The target is the GntR-type HTH domain of YdhC, an uncharacterized transcriptional regulator from Bacillus subtilis.

Target sequence: TPYYLQFYNQLKKMIFNGTFKPGERINETQLAKSFGVSRSPIREAMRLLEKDGLLKADDRNGFSITSL

Starting minibinder: MSEEELEELEEEELMERAAKAVKIAEKGASPTTIILIALLFAIIMMNMKNPKKLERRFENLVRKAGSKAARELLKAFRNTVKLMQ

Co-folded model of the target and the binder:
Amino acid sequence: TPYYLQFYNQLKKMIFNGTFKPGERINETQLAKSFGVSRSPIREAMRLLEKDGLLKADDRNGFSITSL
Amino acid sequence: MSEEELEELEEEELMERAAKAVKIAEKGASPTTIILIALLFAIIMMNMKNPKKLERRFENLVRKAGSKAARELLKAFRNTVKLMQ
Repeated sequence: TPYYLQFYNQLKKMIFNGTFKPGERINETQLAKSFGVSRSPIREAMRLLEKDGLLKADDRNGFSITSL
Repeated sequence: MSEEELEELEEEELMERAAKAVKIAEKGASPTTIILIALLFAIIMMNMKNPKKLERRFENLVRKAGSKAARELLKAFRNTVKLMQ
């Protein structure tokens, strides 16, 4: 199972189980610094979650949890 | 990090990146970012040859840091590992 899909599936679970509150921001720049890549399985997973409607892109540096 | 880079990642490089991530958390990462750092480490760890060793190494690393951010990261990591089981 590709890493991006594993991250997507687990993050989706965390959104649905209330680990993240609606409106919380994901700082993609800070997270990318942790692992030193600009194109990563994390970014791919975030785009899939955005396509699902669970995240929305905000400014150039991140995503936020969509209000339900 | 690409899928190929992740598949080739060595234990020592993962631990180096984990140490860097702890320092980033200590510089003011949001609670959300801390949870995501824990999740990413847990996923990478579970795809490596000796996850139990890496789990112990990560916990030791985070305990040594001793900051509030490190304690939040350790809690998030333990919860994440439990969720994945």

All structures and outcomes come from comparing computed models, not from measurements.

## Variant 1

In p.Leu6Glu/p.Glu16Arg, both on helix 1, the original Leu6 rests against target Tyr3 and Pro41, while Glu16 has no steady partner. Set against the starting design, this variant is a weaker predicted binder. Glu6 loses the leucine's contacts, probably because a carboxylate suits those rings poorly, though Arg16 may also matter.

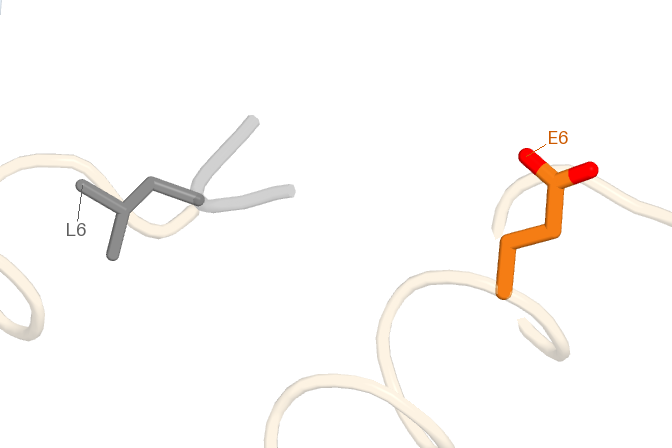
Close-up of p.Leu6Glu, with the old binder overlaid on the new pose: old side chain gray, new orange, and no target residue (otherwise blue) near enough to draw. Here and below, any dashes link polar atoms that lie close in one sampled model; the text counts only contacts that most of the models share.

## Variant 2

Before p.Lys20Arg/p.Ala25His, binder Lys20 grazes target Lys33 and Ala25 makes no lasting contact. Binding-wise, the variant is predicted to be impaired. Arg20 hydrogen-bonds to the target's Phe35 backbone, and His25 meets Gln30 and bonds to Ser34. Binder Ile24 loses its packing with target Lys33 and Ser34, which may outweigh these gains.

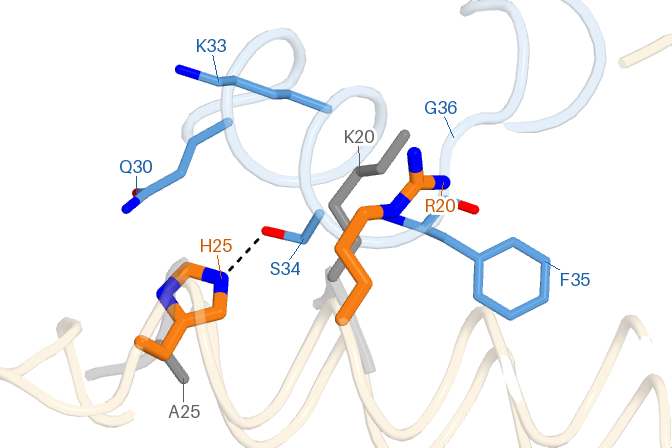
The p.Lys20Arg/p.Ala25His sites with target Gln30, Lys33, Ser34 and Phe35.

## Variant 3

The pair p.Lys20Arg/p.Leu83Met repeats the arginine and replaces a helix 4 leucine lying against target Met14. In the prediction, it performs on par with the working design, which remains the starting sequence. Met83 keeps the Met14 contact and Arg20 only brushes target Lys33, consistent with two conservative exchanges.

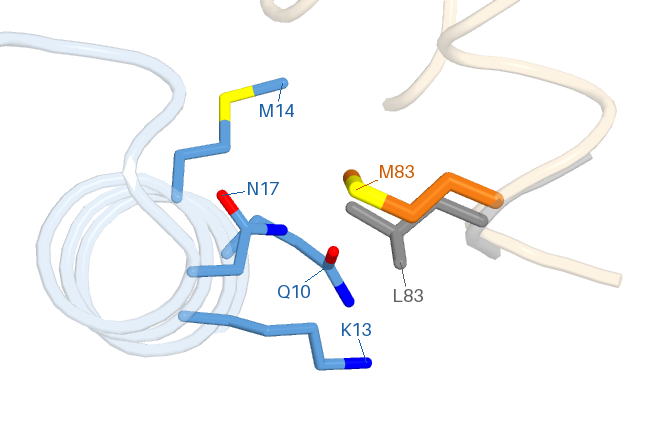
The p.Leu83Met site with target Gln10, Lys13, Met14 and Asn17.

## Variant 4

In p.Ala21Thr/p.Ile43Asn, the original Ala21 touches target Ser34, and Ile43 on helix 2 sits among target Tyr3, Gln6, Phe7 and Gln10. Modelled binding deteriorates sharply, and the binder cannot be placed reliably. A polar amide facing this aromatic patch is a plausible cause, but its effect is not separated from that of Thr21.

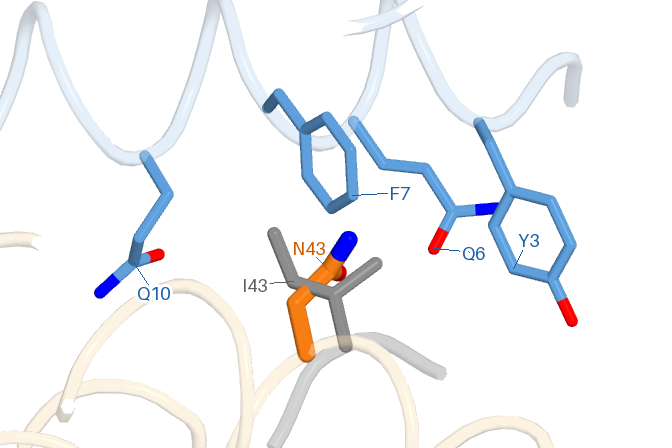
The p.Ile43Asn site with target Tyr3, Gln6, Phe7 and Gln10.

## Variant 5

The mutations p.Gly28Ser/p.Ile44Phe replace a loop glycine that skims target Gln30 and a helix 2 isoleucine contacting target Tyr3 and Phe35. Set against the working design, this variant is a slightly stronger predicted binder and takes its place. Phe44 keeps both partners and reaches target Val37, while Ser28 stays marginal. Broader nonpolar packing may account for the small gain.

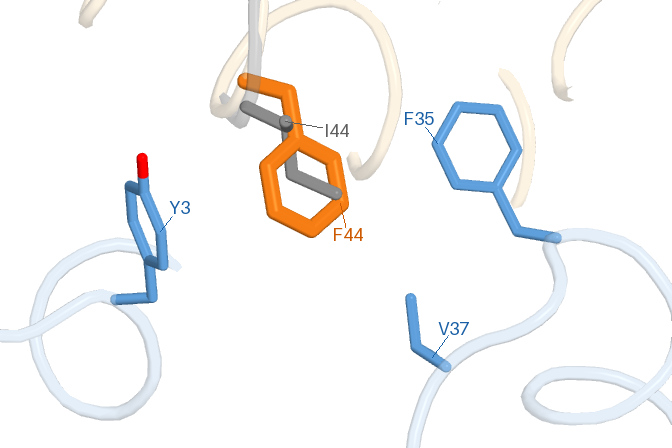
The p.Ile44Phe site with target Tyr3, Phe35 and Val37.

## Variant 6

All of p.Ile37Thr/p.Phe44Ala/p.Met46His lies on helix 2. Ile37 touches target Ser34, Phe44 has the contacts just described, and binder Met46 has no steady partner. Binding-wise, the variant is predicted to be slightly improved, and all three mutations carry forward.

Thr37 still meets Ser34, Ala44 retains only target Phe35, and His46 stays unengaged. Binder Arg17 gains a hydrogen bond to the Phe35 backbone, and the Ser28 backbone gains one to target Gln30. The binder may settle differently, and a large side chain at 44 appears dispensable.

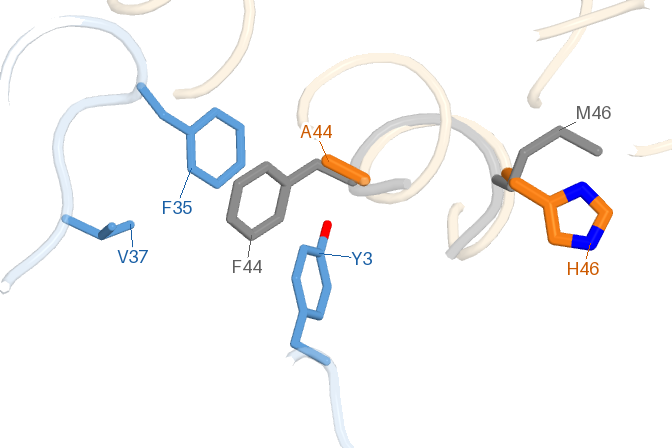
The p.Phe44Ala/p.Met46His sites with target Tyr3, Phe35 and Val37.

## Variant 7

Before p.Ile24Asn/p.Thr33Tyr, Ile24 leans on target Lys33 and Ser34, while Thr33 hydrogen-bonds to target Gln30 and touches Leu31. Against the target, the variant is predicted to perform far worse than the working design. Asn24 scarcely reaches the old partners, and Tyr33 still touches Gln30 but bonds to Ser34 instead. Lost nonpolar packing and a bulky ring in a threonine's space could both contribute.

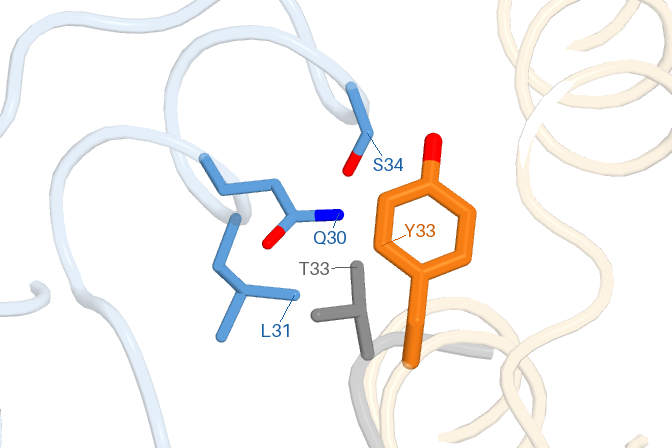
The p.Thr33Tyr site with target Gln30, Leu31 and Ser34.

## Variant 8

The pair p.Leu36Val/p.Ile43Thr alters two helix 2 residues: Leu36 contacts target Leu11, Phe20, Ile26 and Leu31, and Ile43 contacts target Tyr3, Gln6 and Phe7. Computed binding deteriorates. Val36 keeps the leucine's partners and adds Phe7, whereas Thr43 loses Phe7. The smaller side chains probably fill this hydrophobic surface less well, though their effects cannot be separated.

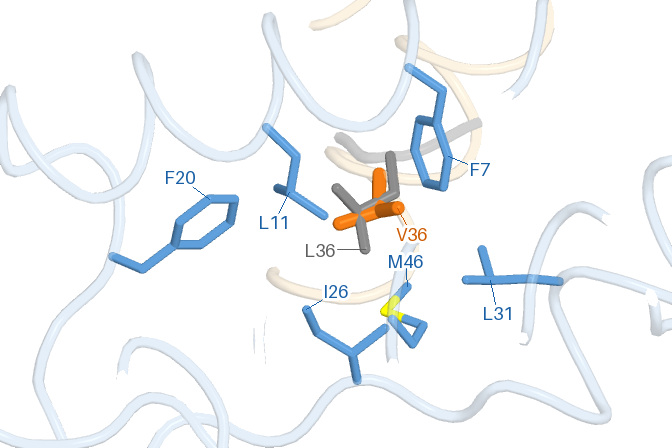
The p.Leu36Val site with target Phe7, Leu11, Phe20, Ile26 and Leu31.

## Variant 9

In p.Ala29His/p.Leu36Tyr, the same leucine changes along with a loop alanine that grazes target Gln30. Set against the working design, this variant is a far weaker predicted binder. No dependable arrangement of the complex emerges. Tyrosine may be too large and polar for the leucine's pocket, although His29 could share responsibility.

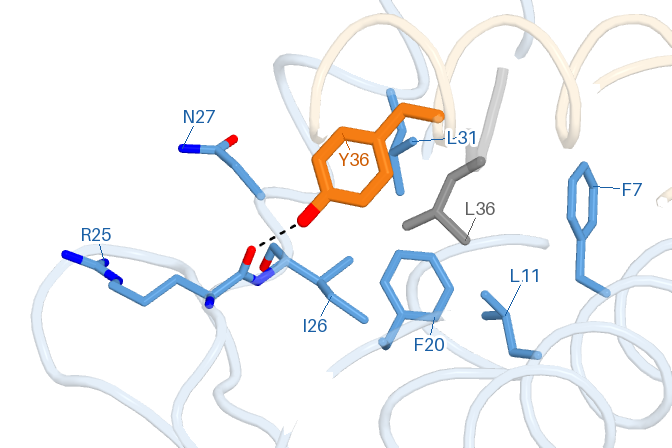
The p.Leu36Tyr site with target Phe7, Leu11, Phe20, Ile26 and Leu31.

## Variant 10

Before p.Ala25His/p.Thr80Ala, Ala25 lacks a steady contact and Thr80 on helix 4 rests on target Met14. Binding-wise, the variant is predicted to be improved, and it becomes the working design. His25 hydrogen-bonds to target Ser34, Ala80 hardly reaches Met14, and binder Leu83 gains target Lys13. Since His25 also bonds to Ser34 in the weaker variant 2, the benefit may depend on its surroundings or come from the smaller residue at 80.

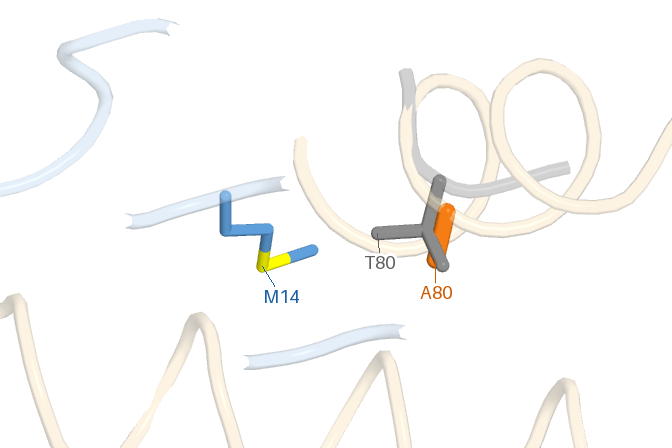
The p.Thr80Ala site with target Met14.

## Variant 11

In p.Ala29Gln/p.Thr32Asp, the original Ala29 skims target Gln30, and Thr32, early in helix 2, lies against target Phe20. The modelled variant performs far worse than the working design. Gln29 packs against Gln30, and Asp32 keeps Phe20 but sits close to target Glu24. Repulsion between the carboxylates is a likely contributor, and binder Arg17 and His25 also lose their hydrogen bonds.

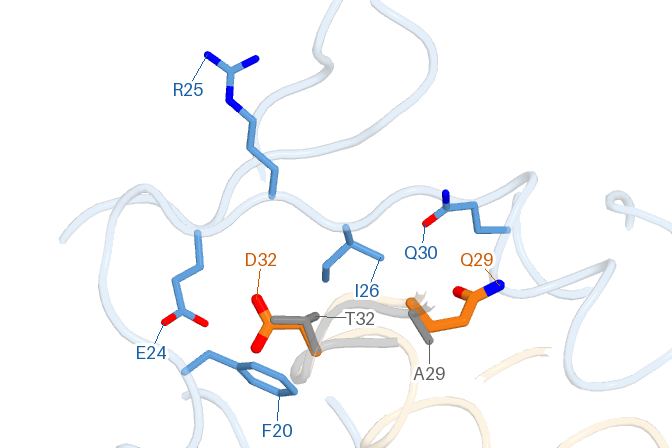
The p.Ala29Gln/p.Thr32Asp sites with target Phe20, Glu24 and Gln30.

## Variant 12

Before p.Ser28Gly/p.Leu73Tyr/p.Leu83Met, the Ser28 backbone bonds to target Gln30, Leu73 has no steady partner, and Leu83 touches target Gln10, Lys13 and Met14. Predicted binding remains comparable, so the working design stays. Gly28 keeps the bond, which needs no side chain, and Tyr73 remains unengaged. Met83 retains Lys13 and Met14, again apparently an adequate substitute for leucine.

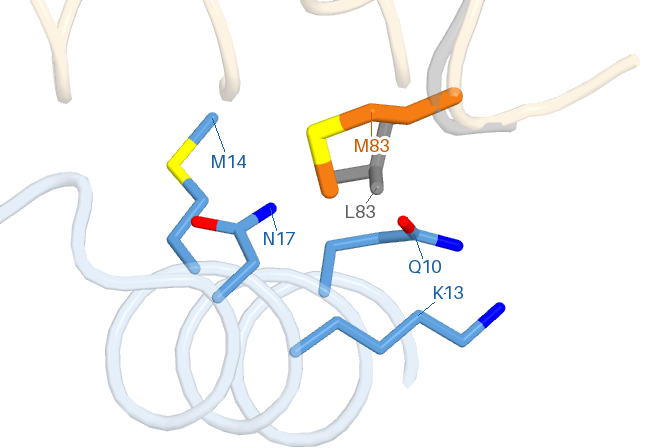
The p.Leu83Met site beside target Gln10, Lys13, Met14 and Asn17.

## Variant 13

The pair p.His25Phe/p.Ser28Gly replaces residues that hydrogen-bond to target Ser34 and Gln30, respectively. Set against the working design, the variant is an equivalent predicted binder and is not kept. Phe25 lies against Ser34, Gly28 only brushes Gln30, and binder Thr37 now bonds to Ser34. The new packing and bond may offset what is lost.

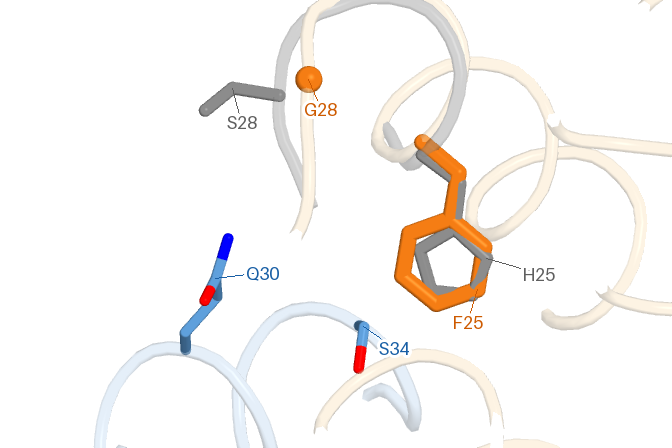
The p.His25Phe/p.Ser28Gly sites with target Gln30 and Ser34.

## Variant 14

In p.Ala21Gln/p.His25Asn/p.Leu83Arg, the original Ala21 grazes target Ser34, His25 bonds to it, and Leu83 covers target Gln10, Lys13 and Met14. Binding-wise, the variant is predicted to be severely impaired. Gln21 bonds to the target's Lys33 backbone, but Asn25 scarcely meets Ser34 and Arg83 keeps only Met14. Binder Leu39 also loses target Leu11 and Met14. A positive charge near Lys13 may disturb this packing, though no mutation is tested alone.

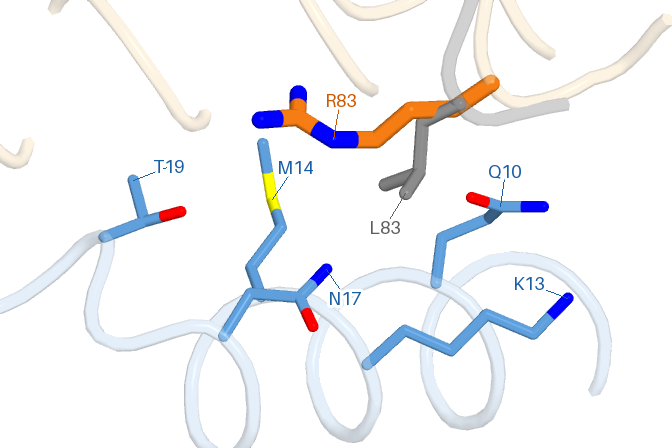
The p.Leu83Arg site with target Gln10, Lys13, Met14 and Asn17.

## Variant 15

Before p.Ile43Ser/p.Ala44Val/p.Met84Thr, Ile43 contacts target Tyr3, Gln6 and Phe7, Ala44 meets target Phe35, and Met84 meets target Gln10. Against the target, the variant is predicted to perform far worse than the working design. Ser43 loses Tyr3, Val44 picks it up, and Thr84 keeps Gln10. Together with variants 4 and 8, this suggests that position 43 needs nonpolar bulk, although each includes other mutations.

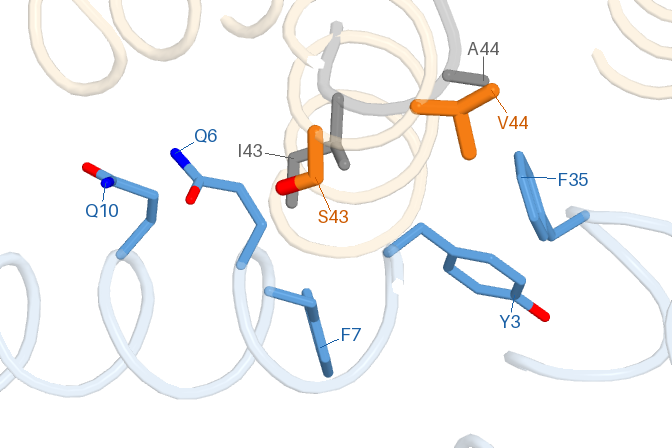
The p.Ile43Ser/p.Ala44Val sites with target Tyr3, Gln6, Phe7 and Phe35.

## Variant 16

In p.Ala29Ser/p.Pro31Ser/p.Arg78Glu, the original Ala29 brushes target Gln30, while Pro31 and Arg78 have no steady partners. Modelled binding deteriorates. Ser29 gains a hydrogen bond to Gln30, and target Ser34 bonds to binder Thr37 in place of His25. These contacts do not readily explain the decline.

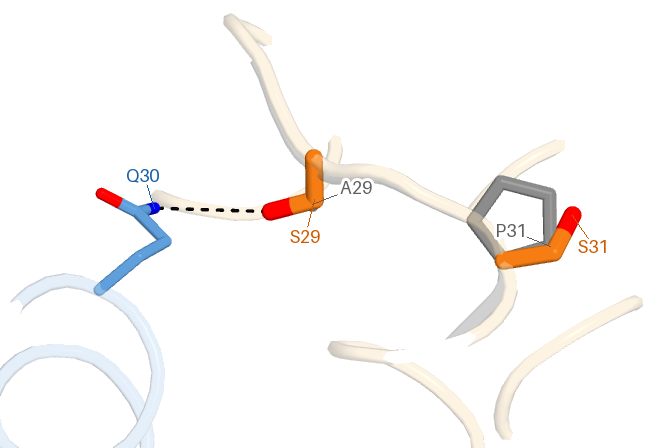
The p.Ala29Ser/p.Pro31Ser sites with target Gln30.

## Final design

Variant 10 is the best overall, with predicted binding far better than the starting design's and a confidently modelled interface. It carries p.Ala25His/p.Gly28Ser/p.Ile37Thr/p.Ile44Ala/p.Met46His/p.Thr80Ala.

Final sequence: MSEEELEELEEEELMERAAKAVKIHEKSASPTTIILTALLFAIAMHNMKNPKKLERRFENLVRKAGSKAARELLKAFRNAVKLMQ

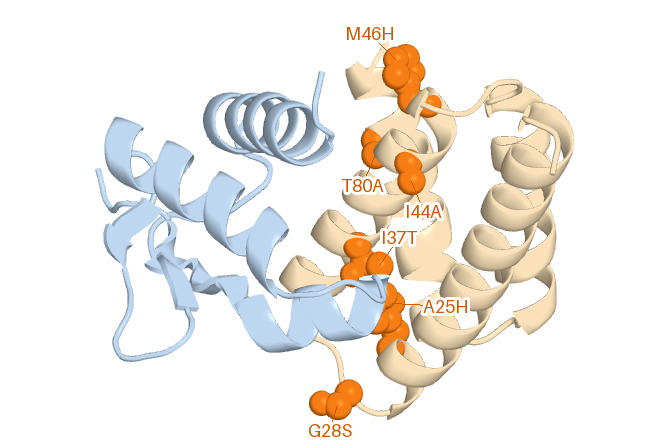
The final complex, target pale blue and binder pale orange, with side chains that differ from the start as orange spheres.

## What the predictions favor

The predictions favor a nonpolar face on binder helix 2. Leu36 sits among target Phe7, Leu11, Phe20, Ile26 and Leu31, and Ile43 lies against target Tyr3 and Phe7. Binder Ile35, Leu39 and Leu40 extend this face over target Met14 and Phe35. Alanine suffices at 44, and either leucine or methionine at 83 covers target Met14.

At the rim, the models favor nonpolar Ile24 against target Lys33, small Thr33 bonding to target Gln30, and histidine or phenylalanine at 25 beside target Ser34. Binder Arg17 and Asn47 add hydrogen bonds to the target's Phe35 backbone and Gln6.

Because the mutations come in groups, the cautions are inferences: avoid small polar residues at 43, valine or tyrosine at 36, a bulky ring at 33, negative charge at 32 near target Glu24, and arginine at 83. An extra hydrogen bond at the rim does not by itself ensure better predicted binding.